The target was a WG repeat-containing protein from Aureibaculum.

Target sequence: MKNLIVLVLCFSVNQILFSQNLKDIDLVSPFNEDLAAVQKNEQWAFINKKGEKEIDFRDGVVATEINSEDPSIKYPIFKEGKCIIKKLIDNTYYYGYMDNKGNTIIEPQFLNVTNFKEGFAIIMKIDTTTIGKNNILSKNVVSYNLEEYVIDDSGKIIKYLDNGRGYNDAMKSNSLPPSFHSKIIASRLIAVKNKNEKWNLYSW

Starting minibinder: QRRLTDDEILNLLEFILARVSDPDKRASTQKAIDQVEAGGEPVRYIPTPPGGPQRLLIPPGGEYPFLIDLRD

Here is the predicted structure of the unmutated complex.
Amino acid sequence: MKNLIVLVLCFSVNQILFSQNLKDIDLVSPFNEDLAAVQKNEQWAFINKKGEKEIDFRDGVVATEINSEDPSIKYPIFKEGKCIIKKLIDNTYYYGYMDNKGNTIIEPQFLNVTNFKEGFAIIMKIDTTTIGKNNILSKNVVSYNLEEYVIDDSGKIIKYLDNGRGYNDAMKSNSLPPSFHSKIIASRLIAVKNKNEKWNLYSW
Amino acid sequence: QRRLTDDEILNLLEFILARVSDPDKRASTQKAIDQVEAGGEPVRYIPTPPGGPQRLLIPPGGEYPFLIDLRD
Repeated sequence: MKNLIVLVLCFSVNQILFSQNLKDIDLVSPFNEDLAAVQKNEQWAFINKKGEKEIDFRDGVVATEINSEDPSIKYPIFKEGKCIIKKLIDNTYYYGYMDNKGNTIIEPQFLNVTNFKEGFAIIMKIDTTTIGKNNILSKNVVSYNLEEYVIDDSGKIIKYLDNGRGYNDAMKSNSLPPSFHSKIIASRLIAVKNKNEKWNLYSW
Repeated sequence: QRRLTDDEILNLLEFILARVSDPDKRASTQKAIDQVEAGGEPVRYIPTPPGGPQRLLIPPGGEYPFLIDLRD
């Protein structure tokens, strides 16, 4: 009788001690992939369905999803086990991904990224091409191009996406990330909008 | 880095035209040459970011801009 009562009391105390409610949160997202985003003081955390933080409040979480009831509100989301993160490097934001434990799985290195879809994501980065050395100026001439690529779940570039457009210099001065001209429409099938505003299909 | 003279800009544009095979890039580069020869403004100078290169837009406001960097 005494030993059974002690066991019941210990179980009840343990449940009470580990149950906490978040208070005065600014935003709450829907659940997706068993996580919901919560915002406080411009930082995002992620909770499980028990209301426990799986990822503590932090900076650099990117809110990509528009709230259907209030389009002025955005929230971050996990897609295929990854959430978009950003880091400020030399006055420019670079983008990468964290896993559902908050660990960086693809380092912030791209000028823009999409959520993962059908096992892939689209990223944007600057590529350089050396044209040659100009003897009059005594300088090497280098072309800079802003390009779109497909990456796999490890962040490896697997395909170049040619949209026929030139460089957009939107990254010079705290500009928004450049917009994509490509979208994933199925596994290993990408639509790319060309300079004529028409779609080309690419697969691999 | 200093501003380039019109003759230096023409030399740079002809240098690029001789080395670029993409038809759209070639057309844009030729358009910039024609603008310098007509007394127009063929390129734009872009402020260099910290630790970054000097940059030019070629052609200015064109359909297929080159962002050109001059390096040591």

All structures and changes in binding described here came from computation, not experiment.

The first step put leucine in place of the binder's Glu37, phenylalanine in place of Arg55, lysine in place of Leu67 and glutamate in place of Asp69. Glu37 had no lasting target contact, and Arg55 only grazed the target's Tyr144. In the binder's third strand, Leu67 and Asp69 paired their backbones with the target's Tyr144 and Val142. Leu67 also lay against Tyr144 and Tyr167, while Asp69 hydrogen-bonded to Tyr144.

The variant was predicted to bind more tightly and became the working design. Phe55 rested on the target's Tyr144, Lys67 kept the leucine's contacts, and Glu69 kept the hydrogen bonds. The added aromatic contact may have helped, though no replacement was tested alone.

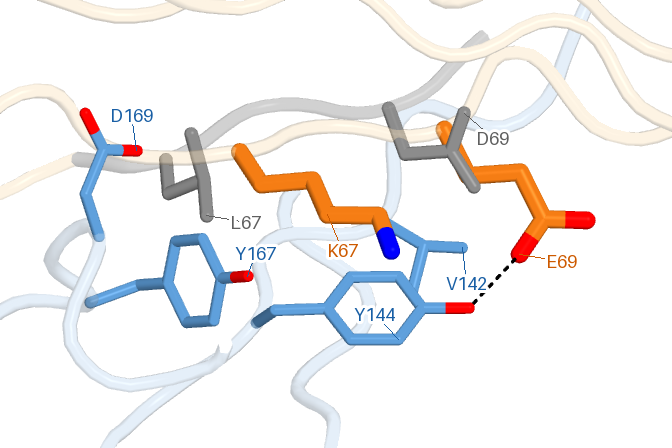
Lysine in place of Leu67 and glutamate in place of Asp69 near the target's Val142, Tyr144, Tyr167 and Asp169, with old side chains gray, new ones orange and target residues blue. Dashes in these pictures mark polar contacts in a single prediction; the text goes by what most predictions agree on, which may be fewer bonds.

Next came asparagine in place of Phe15 and phenylalanine in place of Lys67. From the binder's first helix, Phe15 had covered the target's Ile131 through Asn134 and Val141, while Lys67 lay along both tyrosines. This design ranked lower. Asn15 merely brushed the target's Lys133 and Asn134, and Phe67 no longer packed against Tyr144. A small polar side chain was probably a poor substitute for the broad ring at position 15.

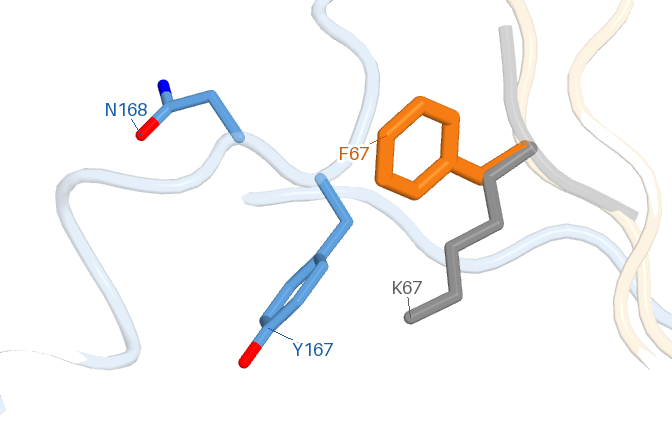
Phenylalanine in place of Lys67 near the target's Tyr167 and Asn168, with the old binder overlaid on the new pose.

The third step introduced threonine in place of Lys67, valine in place of Leu70, and lysine in place of both Arg71 and Asp72. Leu70 had touched the target's Leu137 and Lys139, Arg71 had lain on Val142, and Asp72 had formed a salt bridge with Lys139. Predicted binding was far weaker. The pose shifted, and although the backbone bonds at 67 and 71 survived, the strand lost its packing on both tyrosines, Leu137 and Val142. Shorter side chains likely covered too little, and Lys72 brought a positive charge toward the target's Lys139.

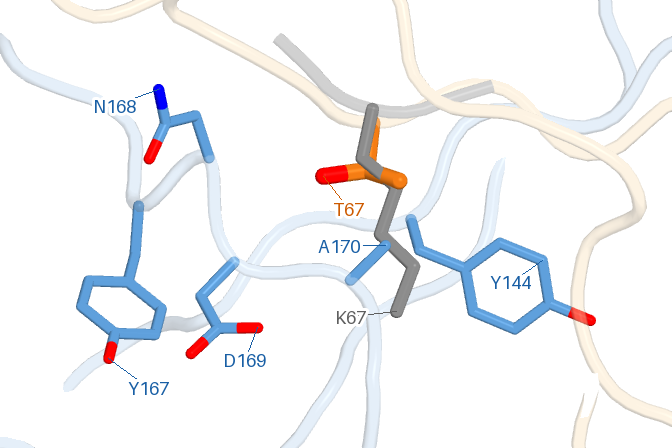
Threonine in place of Lys67 near the target's Tyr144 and Tyr167 through Ala170, with the old binder overlaid on the new pose.

Another step combined tryptophan in place of Pro23, alanine in place of Glu69, glutamine in place of Leu70 and lysine in place of Asp72. The old residues had met the target's Lys195, Tyr144, Leu137 and Lys139, respectively. The result ranked far lower, and no reliable pose emerged. Removing a hydrogen-bonding group, a hydrophobic side chain and a favorable charge from one short stretch may have undermined the strand's hold.

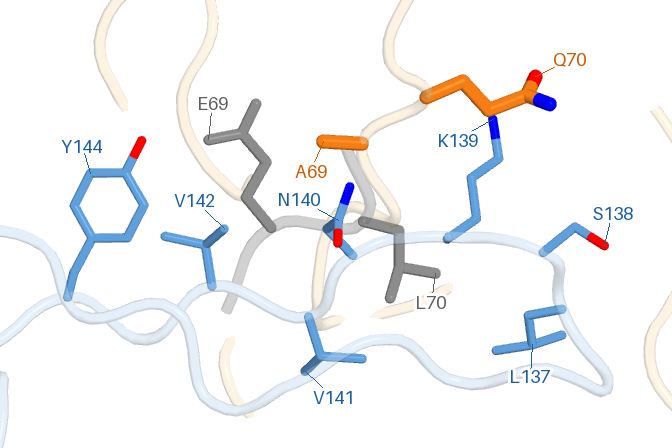
Alanine in place of Glu69 and glutamine in place of Leu70 near the target's Leu137 through Val142 and Tyr144, with the variant overlaid on the earlier pose.

The fifth step placed methionine in place of Glu8, alanine in place of Phe55, glutamate in place of Pro65 and glycine in place of Leu70. Glu8 and Leu70 had both leaned on the target's Leu137, Phe55 on Tyr144, and Pro65 had skimmed Tyr167 through Asp169. The variant was predicted to bind far more weakly, and its placement was uncertain. Alanine and glycine offered little packing surface, and glycine could also have loosened the strand.

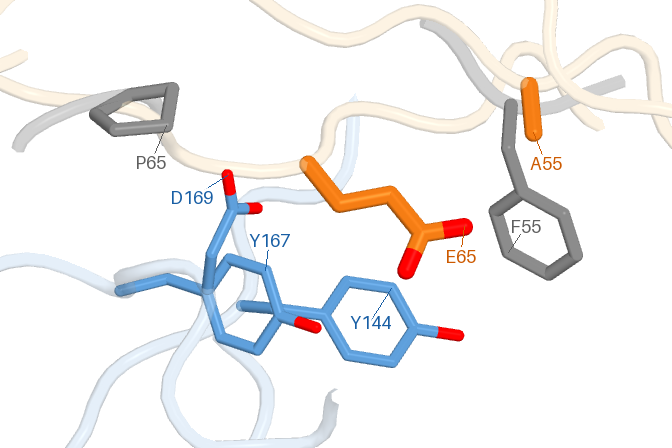
Glutamate in place of Pro65 and alanine in place of Phe55 near the target's Tyr144, Tyr167 and Asp169, with the variant overlaid on the earlier pose.

Two binder loop positions changed next, with glutamine in place of Ile46 and glutamate in place of Gly52. Neither old residue had kept steady contact with the target. The pair ranked higher and was carried into the working design. Gln46 barely reached the target's Asp169, and Glu52 stayed clear. Elsewhere, the binder's Phe66 settled on the target's Gly166, and Lys67 gained backbone pairing with Tyr167. Any benefit was probably indirect, through the seating of the third strand.

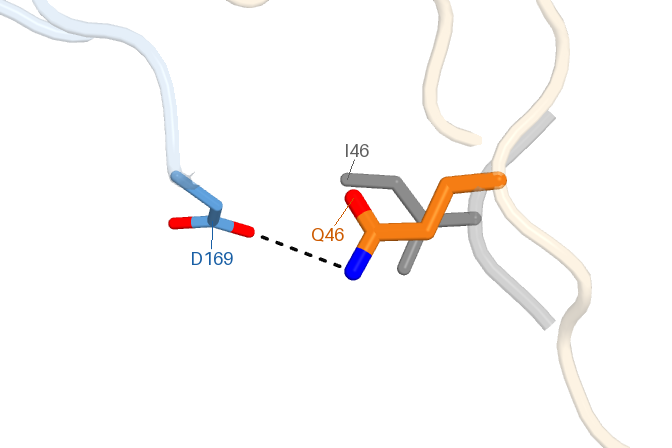
Glutamine in place of Ile46 near the target's Asp169.

The seventh step brought leucine in place of Ile16, threonine in place of Val20, tyrosine in place of Glu69 and glutamate in place of Asp72. Ile16 had touched the target's Ile131 and Val141, and Val20 had touched Ile131. Glu69 had hydrogen-bonded to Tyr144, and Asp72 had paired with Lys139.

This combination ranked far lower. Glu72 preserved the salt bridge, but Leu16 reached only Ile131 and Thr20 lost contact. Tyr69 packed on the target's Tyr144 without hydrogen-bonding to it, while the binder's Phe55 came away from that ring and Lys25 lost a bond to the target's Asn145. Disruption around Tyr144 was one plausible cause.

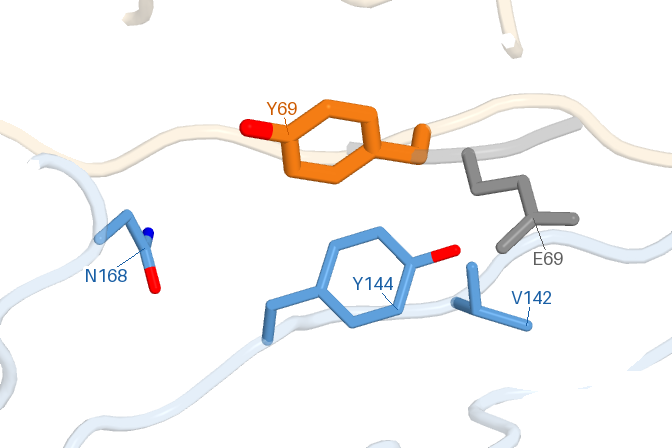
Tyrosine in place of Glu69 near the target's Val142, Tyr144 and Asn168.

Tyrosine in place of Glu69 was then combined with leucine in place of Arg19, leucine in place of Phe55 and glutamate in place of Arg71. Arg19 had rested on the target's Ile131, Phe55 and Glu69 had engaged Tyr144, and Arg71 had lain on Val142. The prediction was for much weaker binding. Leu19 still met Ile131, and Glu71 gained a hydrogen bond to Tyr144. However, Leu55 lost contact, and the binder's Phe66 and Lys67 gave up the contacts gained in the sixth step. The new bond apparently could not offset a less well seated strand.

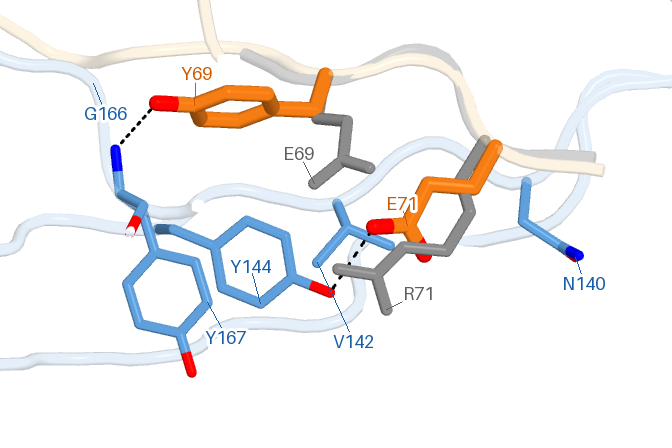
Glutamate in place of Arg71 and tyrosine in place of Glu69 near the target's Asn140, Val142, Tyr144, Gly166 and Tyr167, with the old binder overlaid on the new pose.

The ninth step tried arginine in place of Lys25, isoleucine in place of Phe55, leucine in place of Ile58 and aspartate in place of Glu69. Lys25 had hydrogen-bonded to the target's Asn145, Phe55 and Glu69 had met Tyr144, and Ile58 had no stable contact. The design ranked lower. Arg25 and Asp69 retained the hydrogen bonds, but Ile55 did not reach Tyr144, and the strand again lost its contact with the target's Gly166 and its pairing with Tyr167. Those losses may have accounted for the decline.

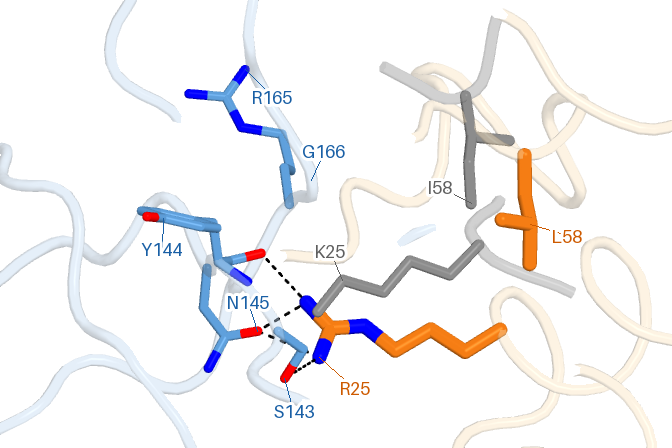
Arginine in place of Lys25 and leucine in place of Ile58 near the target's Ser143 through Asn145, Arg165 and Gly166.

Then came valine in place of Leu12, asparagine in place of Asp22, glutamine in place of Pro23 and glutamate in place of Asp72. Leu12 had packed against the target's Leu137 and Val141, and Pro23 by now had no steady contact. Asp22 and Asp72 had formed salt bridges with the target's Lys195 and Lys139. Binding was predicted to weaken. Glu72 kept its bridge and Gln23 touched Lys195, but neutral Asn22 lost its bridge and the shorter Val12 only grazed Asn134 and Leu137. Either loss could have mattered.

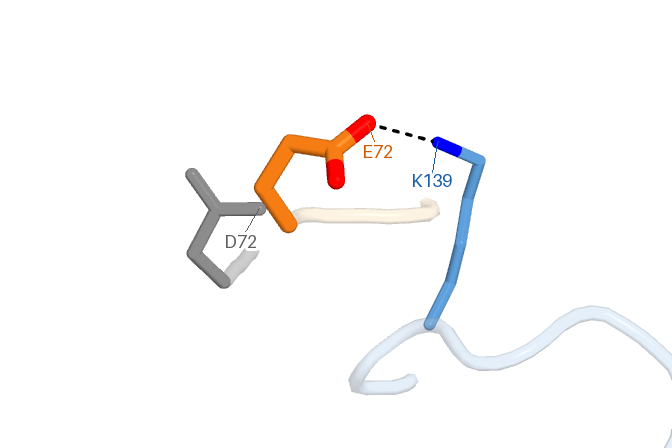
Glutamate in place of Asp72 near the target's Lys139.

The eleventh step used glutamate in place of Val20, alanine in place of Ser28, aspartate in place of Pro59 and valine in place of Ile68. Val20 had lain against the target's Ile131 and Ile68 against Ser143, while the other two had no lasting contacts.

Predicted to bind more tightly, this variant became the working design. Glu20 hydrogen-bonded to the target's Ser143, and the binder's Lys25 gained a bond to the backbone of Tyr144. Val68 made only glancing contacts, and Ala28 and Asp59 stayed off the target. The smaller valine may have left room for polar partners around the serine.

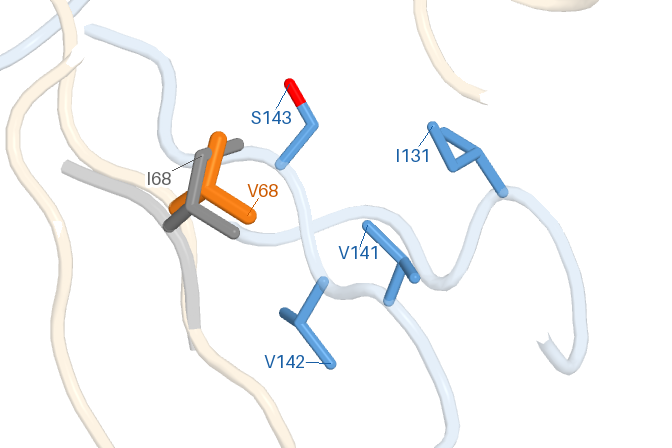
Valine in place of Ile68 near the target's Ile131 and Val141 through Ser143.

Proline in place of Arg19 and arginine in place of Lys67 followed. Arg19 had packed on the target's Ile131. Lys67 now paired its backbone with Tyr144 and Tyr167, lay along both, and formed a salt bridge with the target's Asp169. The variant ranked much lower. Arg67 kept the bridge but lost both tyrosines, Pro19 scarcely touched Ile131, and the new bonds from the binder's Glu20 and Lys25 disappeared. Proline may have distorted the first helix, and keeping the charge at 67 did not preserve the strand pairing.

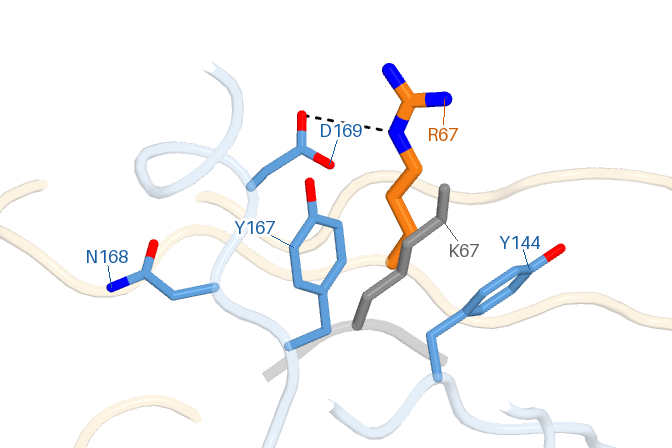
Arginine in place of Lys67 near the target's Tyr144 and Tyr167 through Asp169.

The thirteenth step set phenylalanine in place of Leu4, leucine in place of Phe15, glutamine in place of Ile16 and proline in place of Leu70. Leu4 had brushed the target's Leu137, Phe15 had covered Ile131 through Asn134 and Val141, Ile16 had met Ile131, and Leu70 had met Leu137 and Lys139. Far weaker binding was predicted, with no dependable pose. The helix probably lost hydrophobic coverage, while proline, with its constrained backbone, was likely ill suited to the strand.

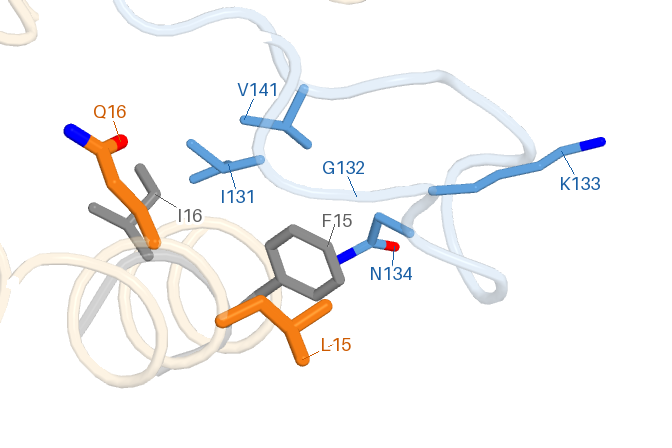
Leucine in place of Phe15 and glutamine in place of Ile16 near the target's Ile131 through Asn134 and Val141, with the variant overlaid on the earlier pose.

A further step joined leucine in place of Lys25, aspartate in place of Glu69, alanine in place of Leu70 and glutamate in place of Asp72. Lys25 had hydrogen-bonded to the target's Ser143, Tyr144 and Asn145, while the others had engaged Tyr144, Leu137 and Lys139. It ranked far lower and could not be placed with confidence. Asp69 and Glu72 had each supported their contacts in earlier designs, so suspicion fell on Leu25, whose side chain could not hydrogen-bond, and on the small Ala70.

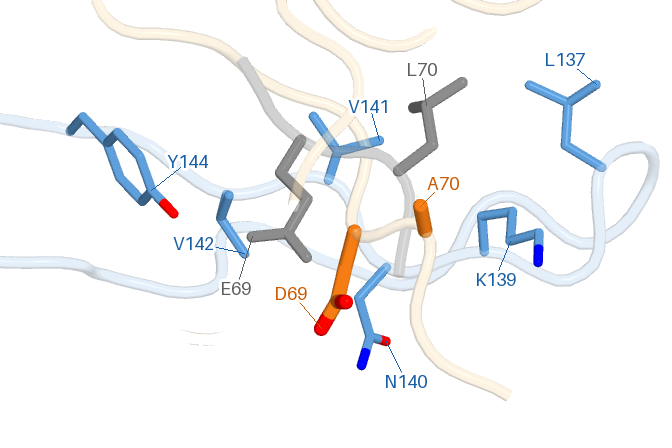
Aspartate in place of Glu69 and alanine in place of Leu70 near the target's Leu137, Lys139 through Val142 and Tyr144.

The next step gave tryptophan in place of Phe15, lysine in place of Arg19, glutamine in place of Phe66 and glycine in place of Lys67. Phe15 and Arg19 had covered the region around the target's Ile131, Phe66 had rested on Gly166, and Lys67 had engaged both tyrosines and Asp169. This variant was predicted to bind much more weakly. Trp15 and Lys19 reproduced the old contacts, but Gln66 barely reached the target and Gly67 retained only backbone pairing with Tyr144. The binder's Glu20 and Lys25 also lost their bonds to Ser143. The damage therefore seemed to originate in the strand.

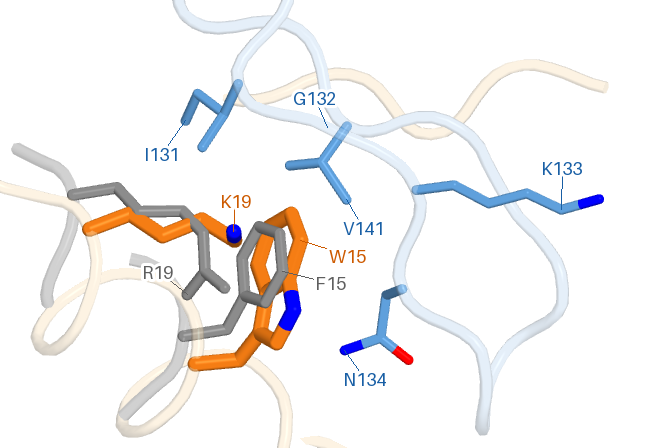
Tryptophan in place of Phe15 and lysine in place of Arg19 near the target's Ile131 through Asn134 and Val141.

The best design was the one from the eleventh step, which also carried the replacements of the first and sixth. It ranked far higher than the start and had a confidently predicted interface.

Final sequence: QRRLTDDEILNLLEFILARESDPDKRAATQKAIDQVLAGGEPVRYQPTPPGEPQFLLIDPGGEYPFKVELRD

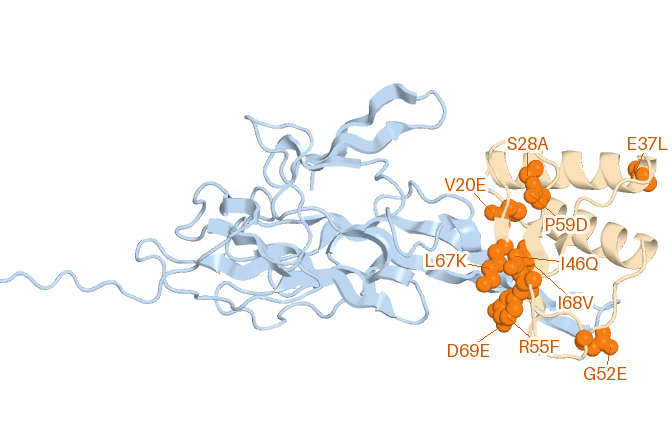
The final complex, with the target pale blue, the binder pale orange and side chains that differ from the start as orange spheres.

Because replacements always came in groups, the preferences at single positions remained inferences. The predictions favored a binder strand paired with the target's Asn140, Val142, Tyr144 and Tyr167. Along it, they favored Phe66 over the target's Gly166, Lys67 spanning the tyrosines to Asp169, an acid at 69 bonding to Tyr144, Leu70 against Leu137, Arg71 over Val142, and an acid at 72 facing Lys139.

On the binder's first helix, they favored hydrophobic Leu12 and Ile16 and an aromatic ring at 15, covering the target's Ile131, Leu137 and Val141. The binder's Glu20 and Lys25 supplied hydrogen bonds around the target's Ser143, while Asp22 and Asp24 complemented Lys195. Phenylalanine was also the preferred residue at binder position 55, although its contact with Tyr144 was not evident in the final model.

Designs fared worse in the predictions whenever they replaced the binder's Lys67 or Leu70, or carried tyrosine at 69, lysine at 72, smaller side chains at 12 or 15, or proline at 19.